The target is large ribosomal subunit protein uL24 from Candidatus Niyogibacteria.

Target sequence (its residues carry no prefix): MAHIIKKNDSVKILSGKNRGSVGKVLRILSKEGKVVVEGVNIIKKHRRPRRQGEKGQVVQMPSPVHFSNVMLVCPSCSKPNRVKIILDPKGRKSRVCRRCLAGIS

Starting antibody Fv (heavy chain H: and light chain L:, each numbered sequentially): VH: QVQLVQSGAEVKKTGSSVKVSCKASGYTFNKHAIHWVRQAPGQALEWMGHFIIAKLSPKYNDKFKGRVTLTVDRSMSTAYMELSSLRSEDTAMYYCKTGVNSLEYWGQGTMVTVSS VL: DIVMTQSPDSLAVSLGERATINCKSSQSLYDSDIESDLLTWYQQKPGQPPKLLIYWASKRMSGVPDRFSGSGSGTDFTLTISSLQAEDVAVYYCQNDDPDRITFGQGTKVEIK

In silico complex, binder last:
Amino acid sequence: MAHIIKKNDSVKILSGKNRGSVGKVLRILSKEGKVVVEGVNIIKKHRRPRRQGEKGQVVQMPSPVHFSNVMLVCPSCSKPNRVKIILDPKGRKSRVCRRCLAGIS
Amino acid sequence: QVQLVQSGAEVKKTGSSVKVSCKASGYTFNKHAIHWVRQAPGQALEWMGHFIIAKLSPKYNDKFKGRVTLTVDRSMSTAYMELSSLRSEDTAMYYCKTGVNSLEYWGQGTMVTVSS
Amino acid sequence: DIVMTQSPDSLAVSLGERATINCKSSQSLYDSDIESDLLTWYQQKPGQPPKLLIYWASKRMSGVPDRFSGSGSGTDFTLTISSLQAEDVAVYYCQNDDPDRITFGQGTKVEIK
Repeated sequence: MAHIIKKNDSVKILSGKNRGSVGKVLRILSKEGKVVVEGVNIIKKHRRPRRQGEKGQVVQMPSPVHFSNVMLVCPSCSKPNRVKIILDPKGRKSRVCRRCLAGIS
Repeated sequence: QVQLVQSGAEVKKTGSSVKVSCKASGYTFNKHAIHWVRQAPGQALEWMGHFIIAKLSPKYNDKFKGRVTLTVDRSMSTAYMELSSLRSEDTAMYYCKTGVNSLEYWGQGTMVTVSS
Repeated sequence: DIVMTQSPDSLAVSLGERATINCKSSQSLYDSDIESDLLTWYQQKPGQPPKLLIYWASKRMSGVPDRFSGSGSGTDFTLTISSLQAEDVAVYYCQNDDPDRITFGQGTKVEIK
């Protein structure tokens, strides 16, 4: 379910101001049910000056989005989809694209 | 180059079985699925089933009622379709197909002719 | 199963004229996750396997001439050949693109008048 998404997956944003954007998952925040996606949900932060006489900086950083607002993009067919969780003969779970049936590692 | 090369034409008697092979090359066989589709002469295409190679899992069109068996040999990058208890209406061209990198590839087809 | 019904069964069109093929599905093919209709169009010439022309109802495959276009949504779909050429003589099939239960239309034969 929400824990199907992994670091380095490509995901499509489903809602909000970034709806329709695709980006790479940089970090998983499992306990919060959120992910950090490259180029998505950018916020501005004001860094304090490090030395006297320097101006503070405005930096842009991606902030977390909830799992319910992202969808995996299959690396083999480049299509967003809900993946299947399928058991191999040894009972291990793997992700399979619902559209092209390719395995997703 | 992605290629699917199927075994040659078969002439079979009613009640026997046929096993068609589909040898894949030019891509990572184990990461993709193989579909099997047939077409009787002058008729529409008919889906028989697929095999998800990553999990060694077949799925069948219920129309064939257990007469179809799909298998693979991962070391040979080859998929197999076996159809048992052949009937005259099983006379058809049998195809394998796969999708790779958003493109679709088909085998050349295997004609199976069933006569009494 | 989703039944796919094509019309007409055959069509004769003069070179350079428009050919229109219709396909109806027994259930909606719309997929809200993809925001597209999961309908595929194939071209099949004698002695050859089918060739994928259009996916997701309207997306042309790479290398397919732009005279081929797909349209429609839900249960009603159309393949249009804007200016028929001799090489377009073939049978055309629509397909429900559910990989767990694929179904095809009965086909539409397109000929030169």

All the structures and binding effects here come from computation, and none has been measured.

We begin with L:E35L + L:L38M in CDR-L1. The starting design, our first baseline, has no dependable pose, so neither old residue has a known partner. Can you tell me whether these changes affect predicted binding?

Prediction: They seem to, and binding weakens. The variant removes a negative charge, but it too is poorly placed, so contacts cannot say why it suffers.

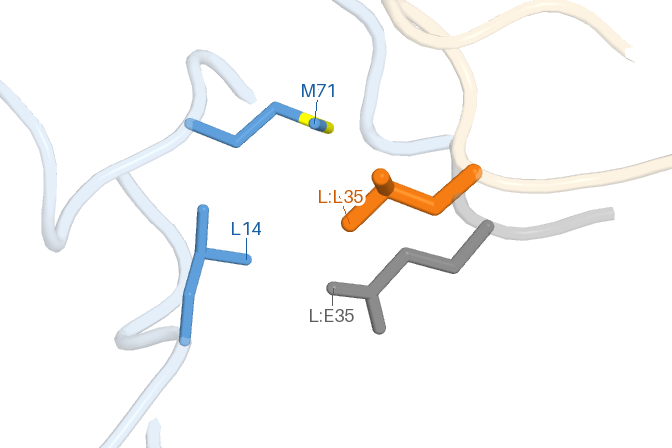
L:E35L near target Leu14 and Met71, with the old binder laid onto the new pose; in all close-ups the old side chain is gray, the new one orange and target residues blue. Each close-up shows one of several predicted models, with close polar atoms joined by dashes; the text counts only contacts that most of the models share.

Next comes H:S102R + L:D33L, at CDR-H3 and CDR-L1 sites with no established contacts. True or false: would this variant outperform the baseline in modelled binding?

Prediction: False, it would underperform. The pose remains uncertain. Both changes make the binder more positive, which may suit a target rich in lysine and arginine poorly.

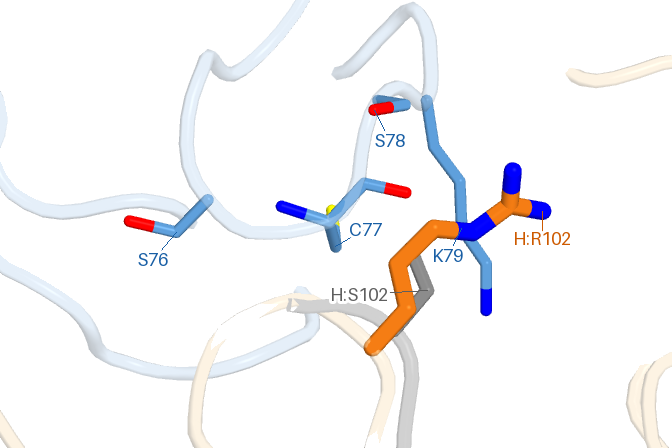
H:S102R beside target Ser76, Cys77, Ser78 and Lys79.

H:K31N + L:P99I replaces a CDR-H1 lysine and a CDR-L3 proline, again without known partners. Is the pair likely to harm binding?

Prediction: Yes, it is likely harmful. Losing proline can loosen a loop, but no reliable structure emerges to support that explanation.

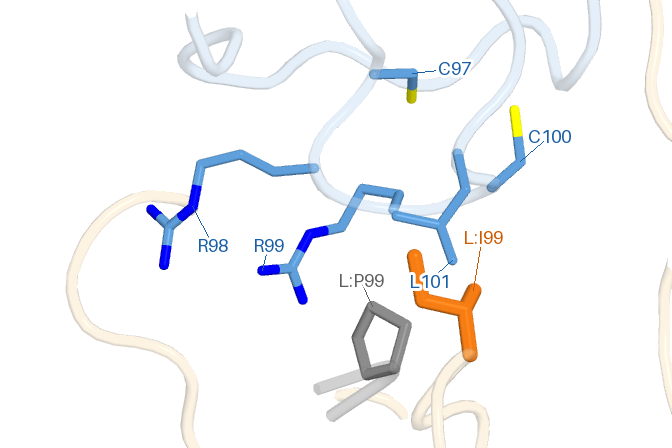
L:P99I with target Cys97 through Leu101.

H:A33D puts an acid in CDR-H1, where the alanine's surroundings are still undefined. Is the variant expected to lose affinity?

Prediction: Yes, affinity is lost. Its placement stays unresolved, though evidently negative charge does not help just anywhere.

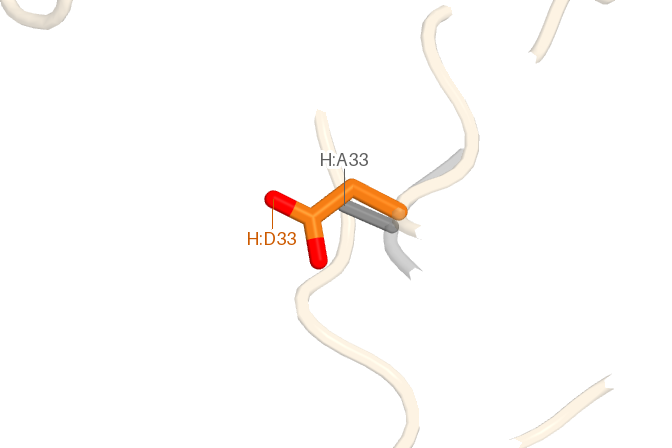
H:A33D, with the old binder laid onto the new pose and no target residue close enough to draw.

H:A54V + H:G99E enlarges small residues in CDR-H2 and CDR-H3, neither with contacts we can trust. Does this affect modelled binding?

Prediction: It seems to, and binding improves. A credible pose now appears. H:Val54 rests against target Gly103, while H:Glu99 lies along Cys77 and Cys100 and forms a salt bridge with Lys79. The added surface and complementary charge may anchor the loops, though we cannot divide the credit. Both changes enter the baseline.

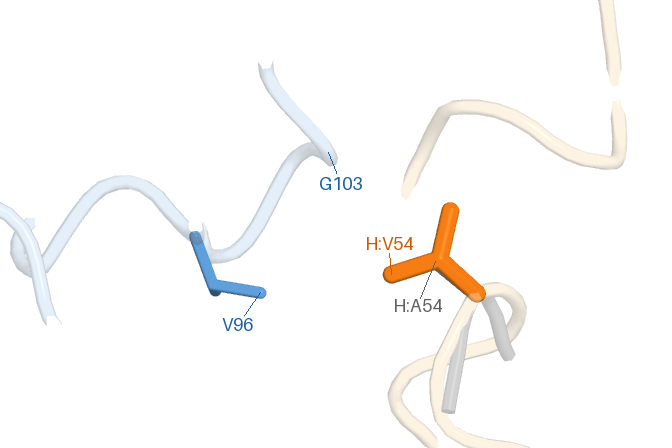
H:A54V with target Val96 and Gly103.

Now consider H:I52F + L:D100R. In CDR-H2, H:Ile52 contacts target Leu101, and in CDR-L3, L:Asp100 pairs with Lys84. Would you expect this variant to beat the baseline?

Prediction: No, it would underperform badly. The pose becomes unreliable. Arginine probably turns attraction to Lys84 into repulsion, and phenylalanine may crowd Leu101.

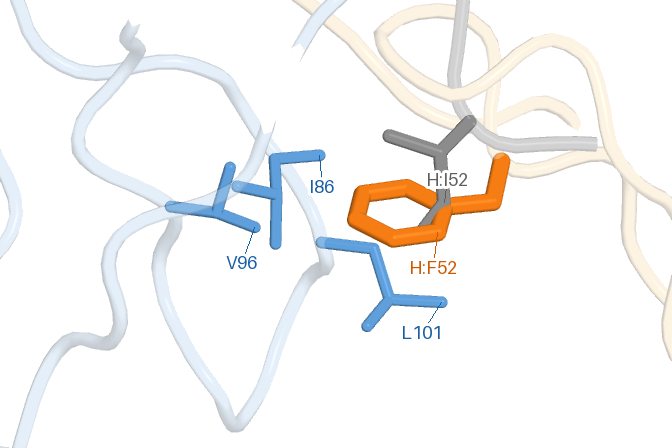
H:I52F among target Ile86, Val96 and Leu101.

In H:H35R + H:S102T, the CDR-H1 histidine only grazes target Leu101. The serine sits against Cys77 and hydrogen bonds with Ser78 and the backbones of Ser76 and Cys77. Are these changes likely to hurt binding?

Prediction: Yes, they are likely harmful. The model no longer places the binder with confidence. A long, charged arginine may fit poorly near leucine, or threonine's extra methyl may disturb the close approach to the target backbone.

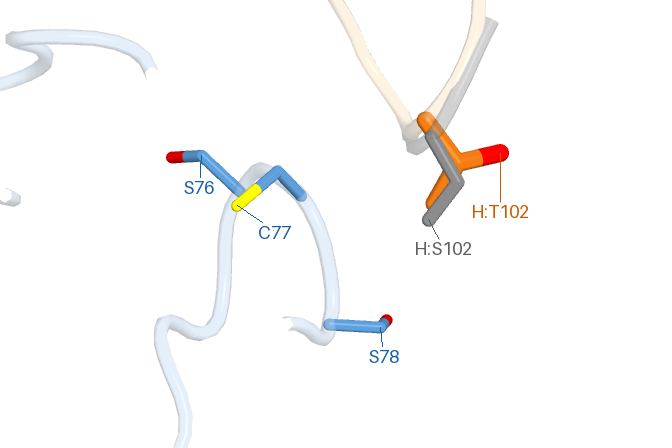
H:S102T beside target Ser76, Cys77 and Ser78.

Take H:A33T + L:I34M. H:Ala33 lies against target Leu101, while L:Ile34 in CDR-L1 just brushes Lys12, Pro80 and Arg99. Does predicted affinity fall?

Prediction: Yes, affinity is lost. Yet H:Thr33 keeps the Leu101 contact and hydrogen bonds to its backbone, and L:Met34 reaches Asn81, Arg98 and Arg99. H:His32 also meets Ser76, and L:Trp56 meets Arg99. The salt bridge from L:Asp33 to Arg82 disappears, which may contribute, but the contacts do not settle the cause.

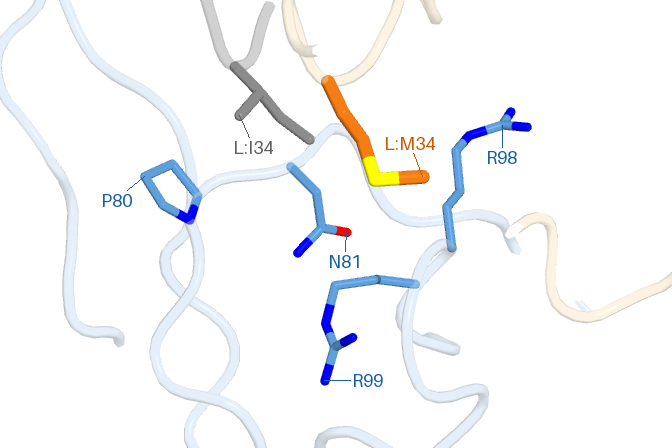
L:I34M with target Pro80, Asn81, Arg98 and Arg99.

What about H:K31M + H:E99D? H:Lys31 shares a backbone hydrogen bond with target Gly103, and H:Glu99 touches Cys77 and Cys100 while pairing with Lys79. Is modelled binding affected?

Prediction: It seems so, and binding weakens sharply. No dependable pose survives. Aspartate keeps the charge but is one carbon shorter, so it may fail to reach glutamate's partners. The methionine could share the blame.

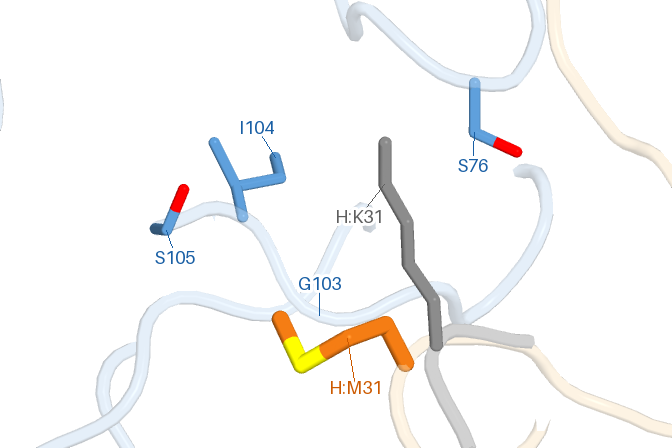
H:K31M near target Ser76, Gly103, Ile104 and Ser105.

H:H50M + L:D33Q replaces a CDR-H2 histidine that contacts target Leu101, and an aspartate that touches Met71 and forms a salt bridge with Arg82. True or false: would it outdo the baseline in predicted binding?

Prediction: False, it would fall far short. The binder's position becomes uncertain. Neutral glutamine cannot supply the salt bridge, and flexible methionine may cradle Leu101 less well than a ring does.

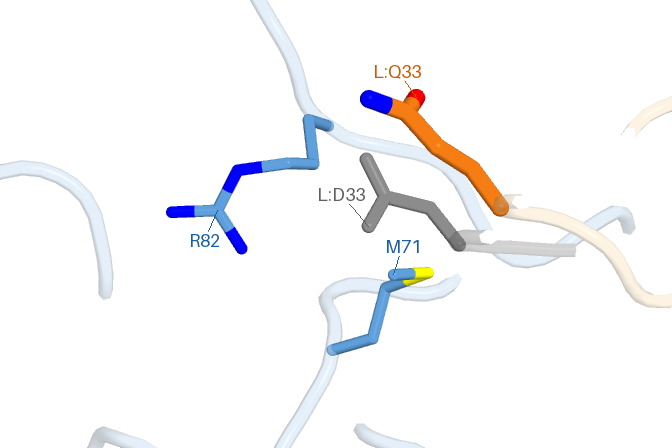
L:D33Q with target Met71 and Arg82.

L:P99S alone replaces the proline nestled against target Arg99 and Leu101. Is it likely to harm binding?

Prediction: Yes, it is likely harmful. Serine still touches Leu101 and gains a hydrogen bond to the Arg98 backbone, but gives up the Arg99 contact. Proline's nonpolar surface and rigidity are probably worth more than that bond.

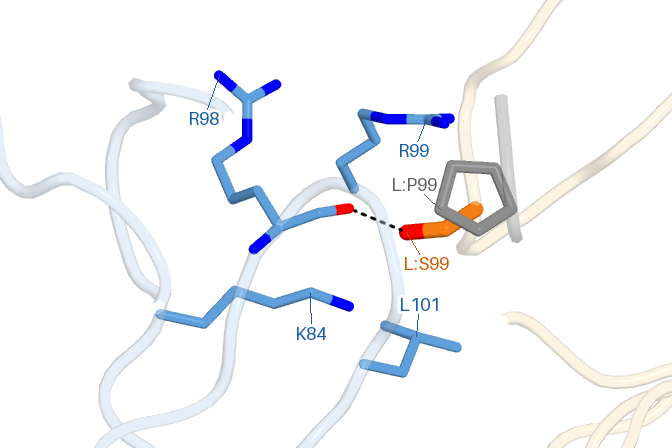
L:P99S among target Lys84, Arg98, Arg99 and Leu101.

Now H:I52F comes by itself, replacing the isoleucine next to target Leu101. Is this variant expected to lose affinity?

Prediction: Yes, affinity is lost. The pose again becomes doubtful, suggesting that the ring is too bulky or the wrong shape here. The drop is smaller than with L:D100R included, so that charge reversal probably carries its own cost.

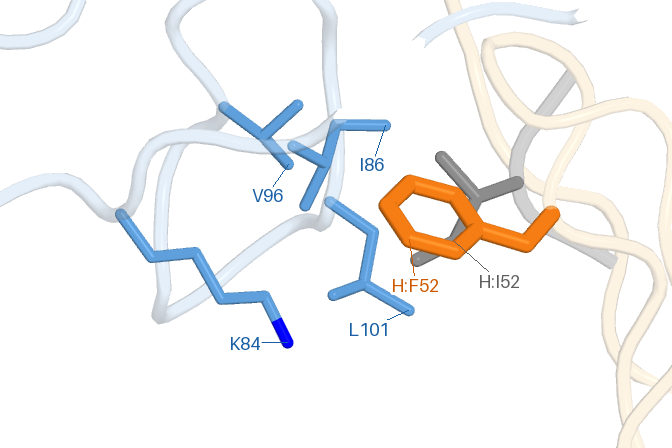
H:I52F with target Lys84, Ile86, Val96 and Leu101.

In H:K31I + H:V100S, the lysine bonds to target Gly103 backbone to backbone, and the CDR-H3 valine only skims Ser76. Can you tell me whether predicted binding responds?

Prediction: It seems to, and binding weakens. H:Ile31 keeps the backbone bond and H:Ser100 still skims Ser76, so the contacts leave this loss unexplained.

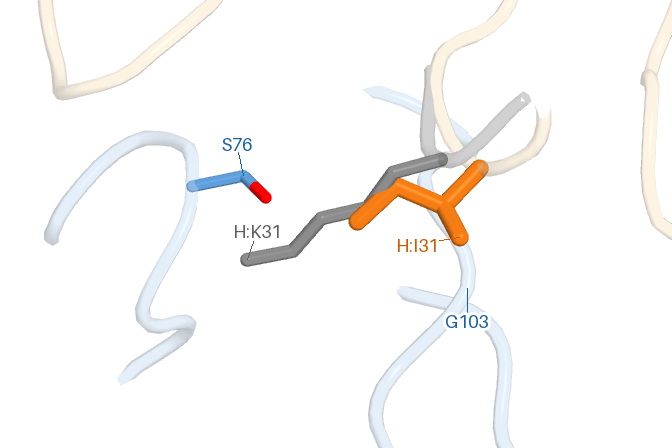
H:K31I beside target Ser76 and Gly103.

H:E99Y + H:S102V alters both the glutamate that meets target Cys77, Lys79 and Cys100 and the serine bonded along Ser76 to Ser78. Would you expect it to outperform the baseline?

Prediction: No, it would underperform. The model cannot settle on a pose. Tyrosine removes the acid and valine replaces a hydroxyl with branched bulk, and either could spoil the fit to this polar loop.

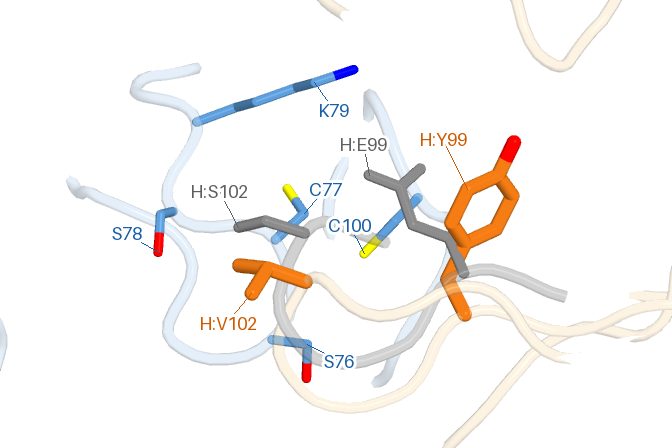
H:S102V + H:E99Y with target Ser76 through Lys79 and Cys100.

Consider L:I34F + L:W56Y. L:Ile34 has only glancing contact with target Lys12, Pro80 and Arg99, while L:Trp56 in CDR-L2 leans on Lys79 and Pro80. Is the pair likely to harm binding?

Prediction: No, it is likely beneficial. L:Phe34 settles against Asn81, Arg98 and Arg99, and L:Tyr56 keeps tryptophan's partners while hydrogen bonding to the Pro80 backbone. Other contacts shift: CDR-H1 gains packing against Ala102 and Gly103, H:Val54 leaves Gly103, H:Ser102 loses its Cys77 bond, and L:Asp33 trades its Arg82 salt bridge for a backbone bond.

An aromatic face suits arginine, which may explain why this variant gains where the one with L:Met34 reached the same residues and lost. Neither change is tested alone, however. Both join the baseline.

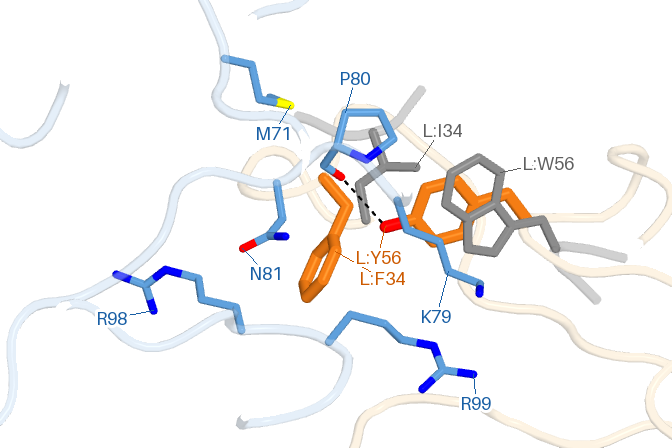
L:I34F + L:W56Y with target Met71, Lys79, Pro80, Asn81, Arg98 and Arg99.

H:L56Y + L:P99R replaces a CDR-H2 leucine touching target Pro89 and the proline against Arg99 and Leu101. Does modelled affinity drop?

Prediction: Yes, a great deal is lost. The pose is no longer trustworthy. Like serine, arginine sacrifices the proline ring, and it also brings positive charge near Arg98 and Arg99. That is a plausible cause, though the larger tyrosine may contribute.

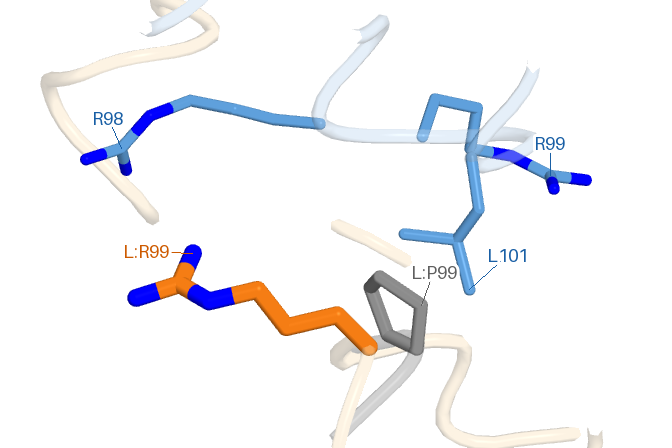
L:P99R beside target Arg98, Arg99 and Leu101.

H:K55V shortens a CDR-H2 side chain whose partner is target Ile86. Does it affect predicted binding?

Prediction: It seems to, and binding improves. Valine contacts Ile86, Leu87 and Asp88. Nearby, H:Ile52 gains Val96 and H:Val54 meets Ser94 and Gly103, although CDR-H1 gives up its recent packing and H:Glu99 leaves Cys77. A compact, uncharged residue probably lets CDR-H2 sit more snugly on these largely nonpolar strands. The change is carried into the baseline.

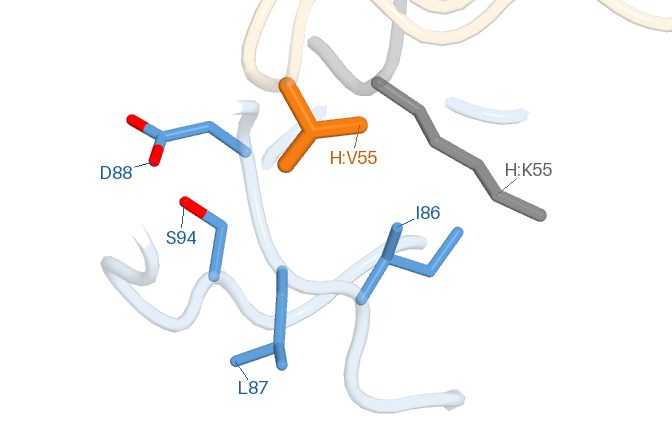
H:K55V with target Ile86, Leu87, Asp88 and Ser94.

In H:S102N + L:Y56W, the serine hydrogen bonds to the backbone of target Ser76 and, in the current model, Cys77. The tyrosine rests against Lys79. True or false: would this variant surpass the baseline in modelled binding?

Prediction: False, the two would roughly tie. H:Asn102 touches Cys77 and hydrogen bonds to Lys79 and Arg99, while L:Trp56 contacts Lys79 and Arg99. These gains may be offset by the loss of serine's bonds, the salt bridge from L:Asp97 to Arg99, and the contacts of H:Val54 with Ser94 and H:Glu99 with Cys100. The baseline stays.

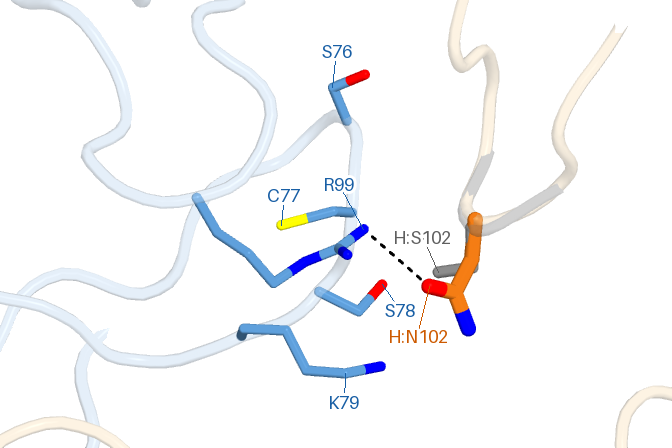
H:S102N with target Ser76 through Lys79 and Arg99.

The best design overall therefore carries H:A54V + H:K55V + H:G99E + L:I34F + L:W56Y. It has a confidently modelled interface and is predicted to bind far better than the start.

Its sequence: VH: QVQLVQSGAEVKKTGSSVKVSCKASGYTFNKHAIHWVRQAPGQALEWMGHFIIVVLSPKYNDKFKGRVTLTVDRSMSTAYMELSSLRSEDTAMYYCKTEVNSLEYWGQGTMVTVSS VL: DIVMTQSPDSLAVSLGERATINCKSSQSLYDSDFESDLLTWYQQKPGQPPKLLIYYASKRMSGVPDRFSGSGSGTDFTLTISSLQAEDVAVYYCQNDDPDRITFGQGTKVEIK

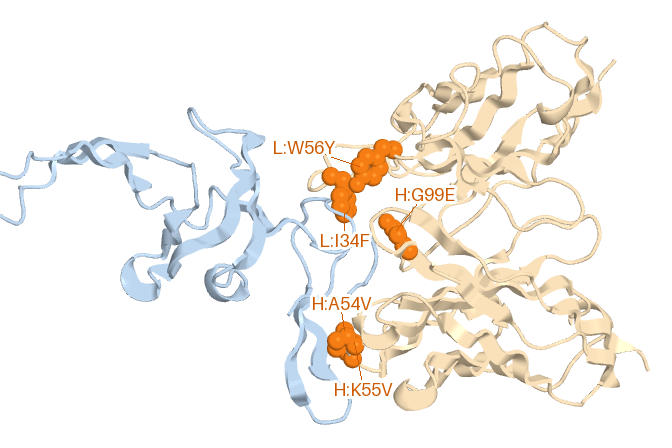
The whole final complex, with the target pale blue, the binder pale orange and side chains that differ from the start as orange spheres.

So what does this target want? The predictions favor light-chain acids facing its basic residues: L:Asp31 with Arg98, L:Asp33 with Arg82 and Arg98, L:Glu35 with Lys12, L:Asp97 with Arg99, and L:Asp100 with Lys84. Aromatic rings complete that side, with L:Phe34 among Lys79, Asn81, Arg98 and Arg99, and L:Tyr55 and L:Tyr56 against Lys79. Tryptophan may also serve at L:56.

Around target Leu101, they favor the close fit of H:Ala33, H:His50, H:Ile52 and L:Pro99. Aliphatic residues suit the neighboring strands and loop, with H:Val54 at Ser94 and Gly103, H:Val55 along Ile86 to Asp88, and H:Leu56 at Pro89. Backbone hydrogen bonds tie H:Lys31 to Gly103, and H:Asn101 and H:Ser102 to Ser76. A small polar residue, serine or perhaps asparagine, suits H:102. Glutamate is favored at H:99, although its final contact is with Cys100 and the earlier Lys79 salt bridge is no longer seen.

The clearest things to avoid, each tested alone, are phenylalanine at H:52, serine at L:99 and, in the starting design, aspartate at H:33. Paired changes also argue, less directly, against removing the interface acids, shortening H:Glu99, branching H:102 or adding arginine opposite this already positive surface.